# Reading a binder's interface, one change at a time

Target, a TNase-like domain-containing protein from Bacteria (possibly one domain of it): MLRGNRSYIRFLLSLVLLVTLQACASDYGSADNPKTGYLYGPVIGITDGDTLTILSPIKKQVKIRLAEIHTPERGQPFGTSAKEQLSDMVFQKDIAIKLVDIDRYERIVGRVYVGDLDVNAELVRIGAPWVYRKYAKDFGLYELEDEARDAKRGLWSQSPQIPPWEWRRR
Starting binder, an 81-residue minibinder: MVEDMTLEEFVKKVEEKLPDTEAFAVAFVMLYGAASTPEGKESYEIFKERQLKKMKEKGGFAGLTEEELKALFKVLDKKAE

Modelled complex:
Amino acid sequence: MLRGNRSYIRFLLSLVLLVTLQACASDYGSADNPKTGYLYGPVIGITDGDTLTILSPIKKQVKIRLAEIHTPERGQPFGTSAKEQLSDMVFQKDIAIKLVDIDRYERIVGRVYVGDLDVNAELVRIGAPWVYRKYAKDFGLYELEDEARDAKRGLWSQSPQIPPWEWRRR
Amino acid sequence: MVEDMTLEEFVKKVEEKLPDTEAFAVAFVMLYGAASTPEGKESYEIFKERQLKKMKEKGGFAGLTEEELKALFKVLDKKAE
């Protein structure tokens, strides 16, 4: 990530505020995203099954980390499949993001929606990620993970299932 | 007068201390536009709580003091009512 100087950042913040008052009022309820009041932007890149990039309303690229789930790593079994599944749902579409946090890697952490589709939940339902059960607050995700496991969908279709946090230790 | 910082004063303080914070700037802008709706206000309140907790636990956020972060959130509070 490029570091900006202080004059650039001051100018950017002032300009952003002016543009935001007009642009945000017009864009928050687009026909492609009925969830007004959420953060939004078109998806311009997919890094892996739980990380994507949007072009924000202020023309900045920002990484979005899907909250409460972990997909396999890119070199791990099912990693490419998880990436493809996310891409099929969101690439080149406007998404809505329910903002939860910003992590230490400067990614916006949130729940992602395309229209009425809860992307985090749908990925879990089809067996693309693990739910991070220690810290997950949405019990519906646990139920969807159990359904996917019982139906042997996605990553649950083969053994052994090595979570990405264990895979990294190899 | 902890709560009376204007947006212009906040931008000036941010300029003095700000490291690389593009995600924060994007989040602030998006929340400013969304905070006037019930759904956006909910998301804003969750985000604010988390950032203030990090500030108290770590003593810093994006190079801002606790006062500066609170001043930023007062701007958003006015937008959210």

The site on the target is mostly strands, with Leu39, Ser56, Lys60, Val62, Ile108 and the run from Lys98 to Ile102, edged by loop residues Gly37, Tyr38 and Ile58. It mixes greasy patches with charges: Lys60 and Lys98 are positive, Asp101 negative.

The binder is a bundle of three helices, and in the starting model helices 2 and 3 make the contacts. On helix 2, Val26 nestles among Ser56, Ile58, Val62 and Ile108, Ala23 and Phe24 lie against Ile102, and Glu22 pairs with Lys60. On helix 3, Phe47 covers Leu99, Asp101 and Ile102, Glu42 pairs with Lys98, and Lys54 pairs with Asp101.

Every structure and every shift in binding described here is a computer estimate, not a measurement, and only experiments could confirm it. Each variant is compared with the parent, meaning the best design so far.

## V29H

Had the binder carried V29H, would it have held the target more firmly? Val29 sits on helix 2 and, in the parent, has no steady contact with the target.

No, less firmly, by prediction. The model finds no placement of this variant that can be trusted, so His29 has no contacts to read. Histidine is bulkier and more polar than valine, which may suit this spot poorly. The parent stays as it was.

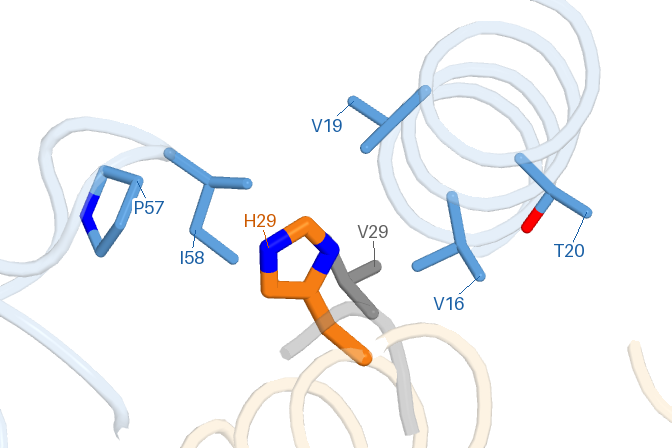
Close-up of V29H, with the old side chain in gray, the new one in orange and target residues Val16, Val19, Thr20, Pro57 and Ile58 in blue. Here and below, any dashes link polar atoms that lie close in one sampled model; a bond that most other predictions lack is treated as absent in the text.

## F47Y

How would binding shift if the binder took on F47Y? Phe47, on helix 3, lies against the target's Leu99, Asp101 and Ile102. Tyrosine keeps the ring and adds a hydroxyl.

It would probably weaken, and by a lot. No dependable pose comes out, so the fate of those three contacts is unknown. A likely reason is that the added polar group is unwelcome beside Leu99 and Ile102. The parent keeps Phe47.

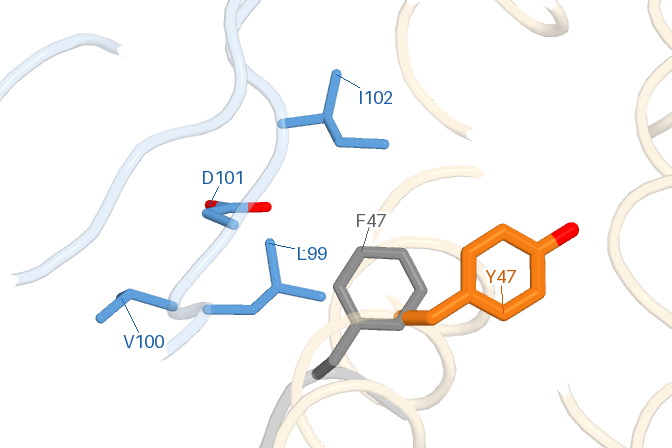
Close-up of F47Y, laid onto the earlier design's pose, with target residues Leu99, Val100, Asp101 and Ile102.

## K54G

What does K54G do to binding? Lys54, on helix 3, forms a salt bridge with the target's Asp101, and its side chain hydrogen-bonds to the backbone of Ile102.

It erodes predicted binding severely, and the model no longer settles on a believable interface. Glycine has no side chain, so nothing at this position can answer the negative charge of Asp101, which probably accounts for at least part of the loss. Lys54 stays in the parent.

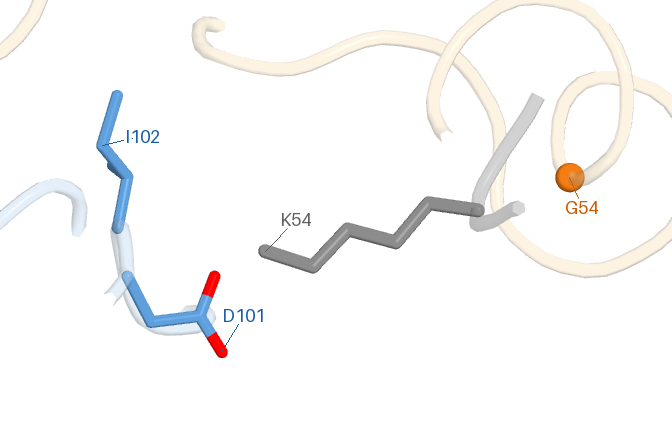
Close-up of K54G, with target residues Asp101 and Ile102.

## P19N

Is binding lost with P19N? Pro19 sits in the loop just before helix 2 and has no steady contact with the target.

Yes, predicted binding declines sharply, and the variant's position on the target can't be relied on. Since Pro19 touches nothing there, the contacts don't explain the drop. One possibility is that asparagine, which is less rigid than proline, loosens the loop. The parent is unchanged.

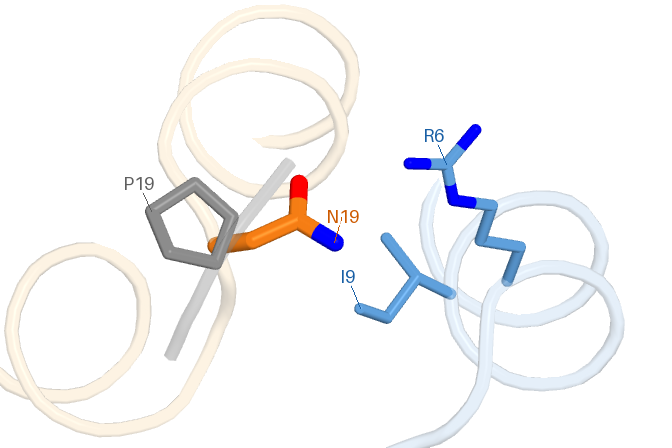
Close-up of P19N, laid onto the earlier design's pose, with target residues Arg6 and Ile9.

## E15F

With E15F, would the binder grip the target more firmly? Glu15 is on helix 1, without a steady target contact in the parent. The change trades a negative charge for a large aromatic ring.

No, much less firmly, according to the model, which again offers no reliable pose. The contacts give no explanation here either, though a greasy ring may sit badly where a charged residue was. Glu15 remains.

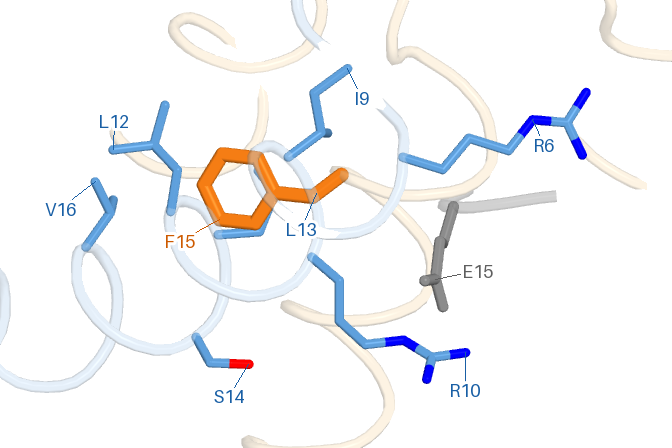
Close-up of E15F, laid onto the earlier design's pose, with target residues Arg6, Ile9, Arg10, Leu12, Leu13, Ser14 and Val16.

## F24Y and A25V

How would binding shift if the binder took on F24Y and A25V together? Both residues are on helix 2. Phe24 lies against the target's Ile102, while Ala25 has no steady contact.

It would probably strengthen, and by a wide margin. Tyr24 keeps its place on Ile102, and Val25 now rests on Lys60. The whole pose moves as well: the binder's Glu15 forms a salt bridge with Lys60, and Met30 reaches Tyr28. Valine's larger side chain may help it reach Lys60, but the two changes arrive together, so neither can be given the credit. This variant becomes the parent.

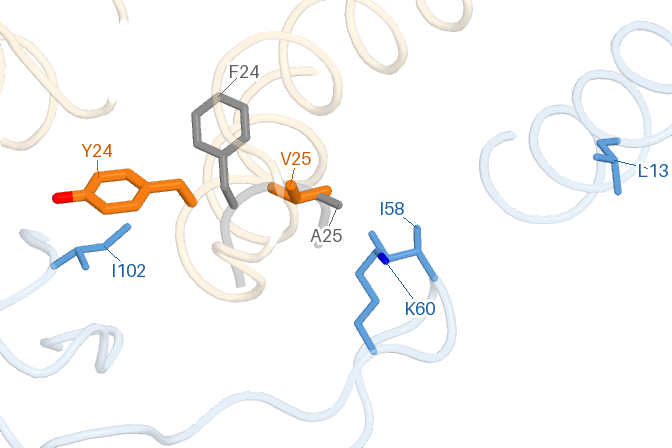
Close-up of F24Y and A25V, with target residues Leu13, Ile58, Lys60 and Ile102.

## F47Y on the new parent

What does F47Y do to binding in this shifted pose? Phe47 still covers the target's Leu99, Asp101 and Ile102.

It erodes predicted binding heavily. This time the pose is readable, and Tyr47 touches the same three residues. Around it, the binder's Arg50 gives up a salt bridge with Asp101 for a hydrogen bond to the backbone of Val100, and Glu39 leaves Tyr38. The ring's contacts survive, so the likely cost is again a polar hydroxyl in a largely greasy spot. The parent keeps Phe47.

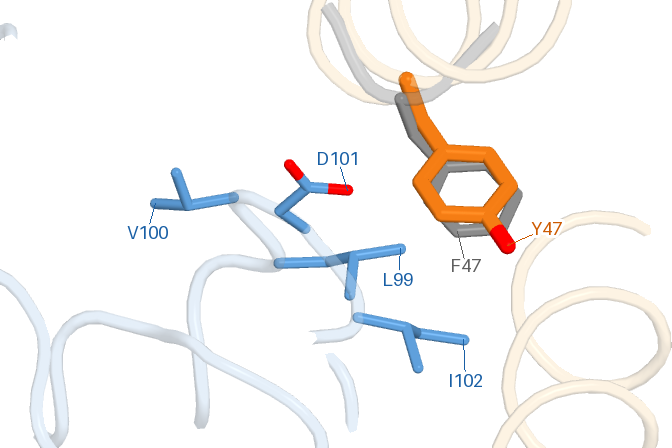
Close-up of F47Y, with target residues Leu99, Val100, Asp101 and Ile102.

## L7M and V26I

Is binding lost with L7M and V26I? Leu7, on helix 1, has no steady target contact. Val26, on helix 2, is surrounded by the target's Ser56, Ile58, Lys60, Val62 and Ile108.

Yes, a large decline is predicted, with no trustworthy interface left to inspect. Isoleucine is slightly bigger than valine and may crowd a spot with so many neighbors, but this pair doesn't show which change does the harm. Neither is carried forward.

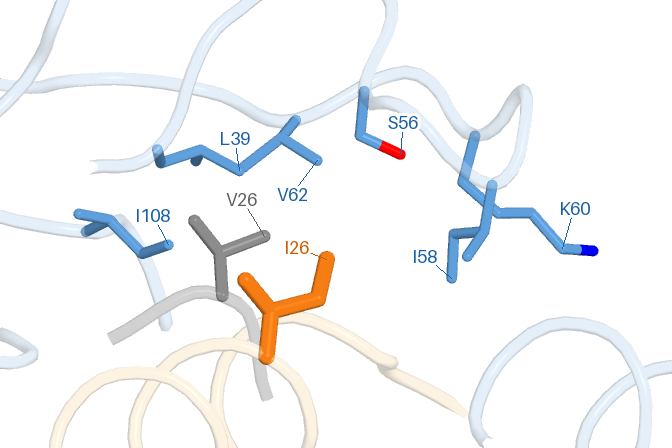
Close-up of V26I, with target residues Leu39, Ser56, Ile58, Lys60, Val62 and Ile108.

## V11I

Given V11I, would the binder hold the target more firmly? Val11 is on helix 1 and has no steady contact with the target.

No, about as firmly as before, the model suggests. Ile11 does gain a contact with the target's Leu17, as a slightly longer greasy side chain might. That one touch seems to add little. The parent keeps Val11.

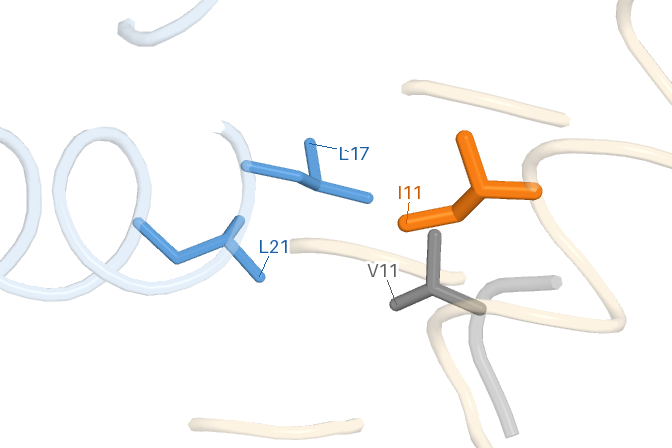
Close-up of V11I, with target residues Leu17 and Leu21.

## Y24A

How would binding shift if the binder took on Y24A? Tyr24, now part of the parent, lies against the target's Ile102.

It would likely weaken greatly, and the model can't place the variant with any assurance. Alanine is too small to replace the broad ring, so the cover over Ile102 is probably lost. Tyr24 stays.

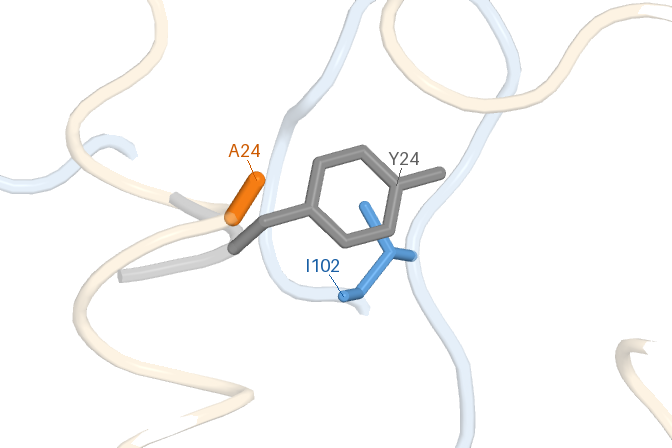
Close-up of Y24A, with target residue Ile102.

## M30D

What does M30D do to binding? Met30, on helix 2, touches the target's Tyr28, Leu39 and Pro57. The change swaps a long, greasy side chain for a short, charged one.

It boosts predicted binding, a plain gain. Asp30 stays against Leu39 and its side chain hydrogen-bonds to that residue's backbone, while the binder's Ala27 picks up Leu99. The new hydrogen bond, which methionine's greasy side chain is poorly suited to make, may outweigh the lost touches on Tyr28 and Pro57. This variant is the new parent.

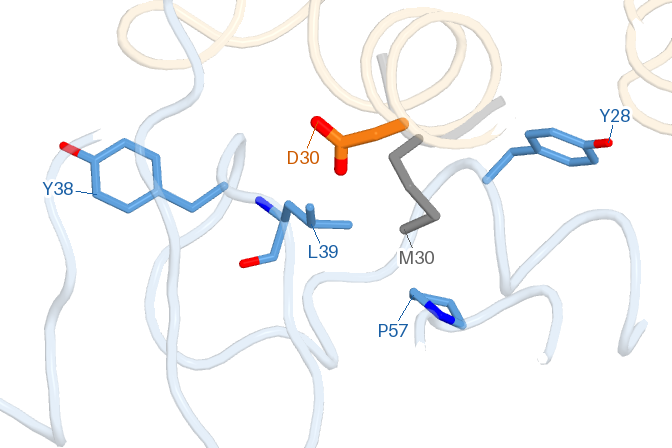
Close-up of M30D, with target residues Tyr28, Tyr38, Leu39 and Pro57.

## V29L

Is binding lost with V29L? In the current parent, Val29 does meet the target, at Ile58.

Yes, predicted binding declines. Leu29 keeps Ile58 and adds Leu21, but the pose shifts: the binder's Thr21 leaves Glu106, and both Val25 and Val26 leave Lys60. The larger side chain probably pushes its neighbors out of place. The parent keeps Val29.

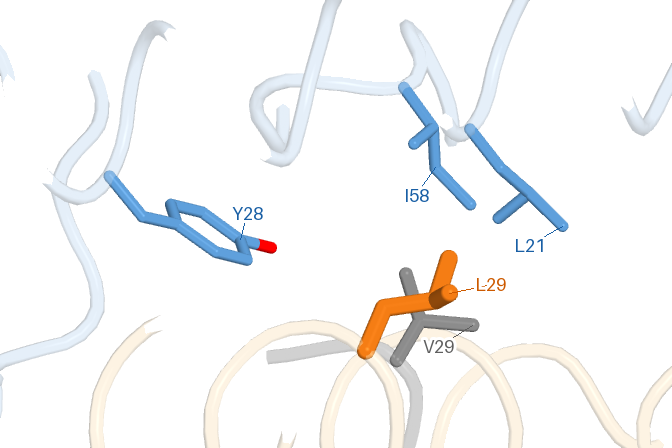
Close-up of V29L, with the old binder laid onto the new pose and target residues Leu21, Tyr28 and Ile58.

## E42P

Had the binder carried E42P, would it have held on more firmly? Glu42, on helix 3, rests on the target's Lys98 and forms a salt bridge with it.

No, far less firmly, by prediction, and no credible pose remains. Proline has no charge to offer Lys98 and tends to disrupt helices, so either effect could be responsible. Glu42 stays.

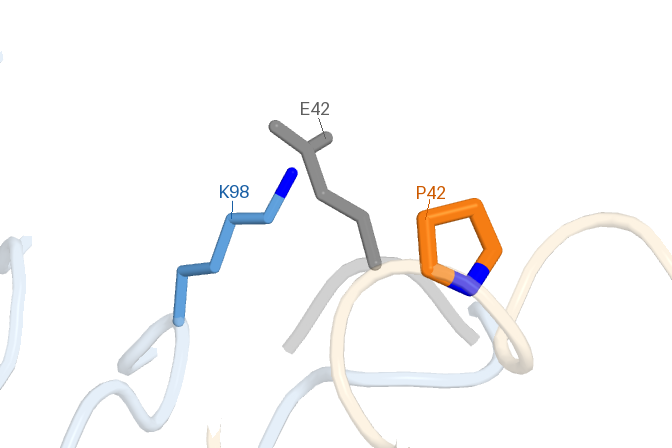
Close-up of E42P, with target residue Lys98.

## A34S

How would binding shift if the binder took on A34S? Ala34, on helix 2, sits against the target's Gly37.

It would probably not shift. Ser34 keeps Gly37, as one small side chain replacing another might. Elsewhere, the binder's Val25 leaves Lys60 and Arg50 loses its salt bridge with Asp101, and the contacts don't explain why these losses cost so little. The parent keeps Ala34.

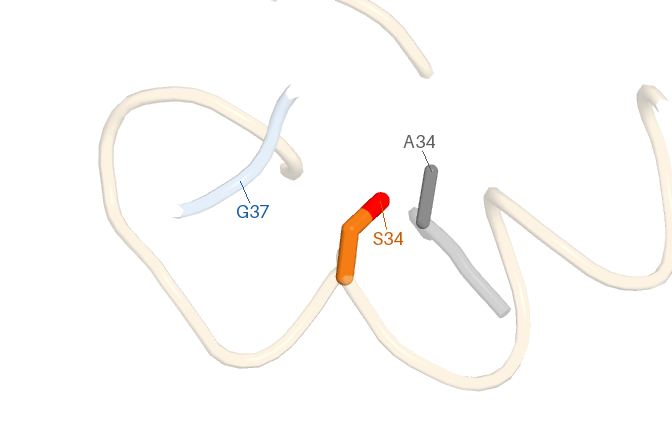
Close-up of A34S, with target residue Gly37.

## T21S

What does T21S do to binding? Thr21, in the loop leading into helix 2, rests against the target's Glu106.

It boosts predicted binding, again a plain gain. Ser21 forms a hydrogen bond with Glu106. Threonine has a hydroxyl too, so the smaller size of serine may be what lets the bond form. The change is carried forward.

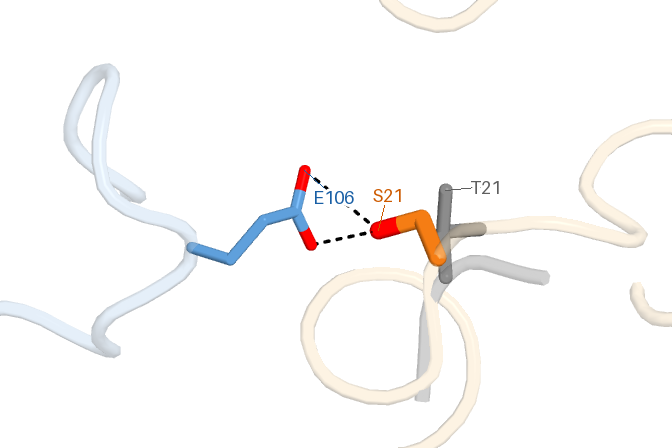
Close-up of T21S, with target residue Glu106.

## The best design

The last variant is the best overall. It carries F24Y, A25V, M30D and T21S, and its predicted binding is far stronger than the starting design's.

Final binder: MVEDMTLEEFVKKVEEKLPDSEAYVVAFVDLYGAASTPEGKESYEIFKERQLKKMKEKGGFAGLTEEELKALFKVLDKKAE

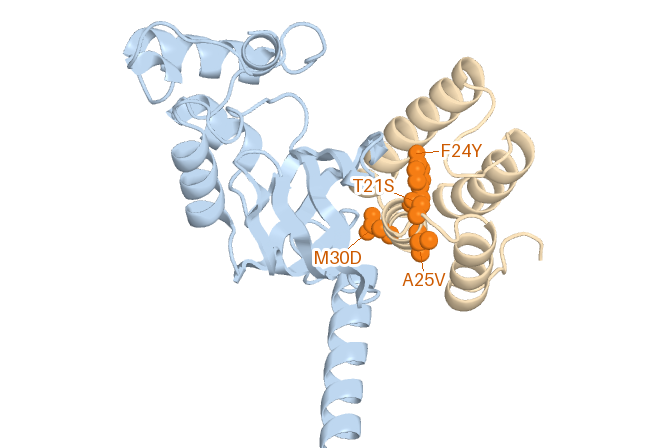
The whole final complex, with the target in pale blue, the binder in pale orange and the side chains that differ from the start as orange spheres.

## What this target wants from a binder

The predictions favor two helices that match the target's greasy strands and answer its charges. On helix 3, position 47 wants phenylalanine against Leu99 and Ile102; tyrosine loses heavily in both parents. Position 54 favors lysine, facing Asp101, and position 42 favors glutamate, facing Lys98. Only glycine and proline are tried there, so gentler swaps remain open.

On helix 2, position 24 needs a ring over Ile102. Alanine fails badly, but whether tyrosine beats phenylalanine is unsettled, because F24Y came with A25V. Position 29 prefers valine to histidine or leucine, and position 34 accepts either alanine or serine beside Gly37. Valine at 26 is the safer choice among its many neighbors, though V26I was tested only alongside L7M.

Small polar groups help at the edges: aspartate at 30 near Leu39, and serine at 21 beside Glu106. In the final model Asp30 still touches Leu39, but its hydrogen bond no longer appears, so that explanation is tentative.

The predictions also advise against proline within helix 3, extra bulk at 29, and a polar group on the ring at 47. Residues away from the interface deserve care too: P19N and E15F both cost a great deal where the parent showed no steady contact, while V11I hardly mattered.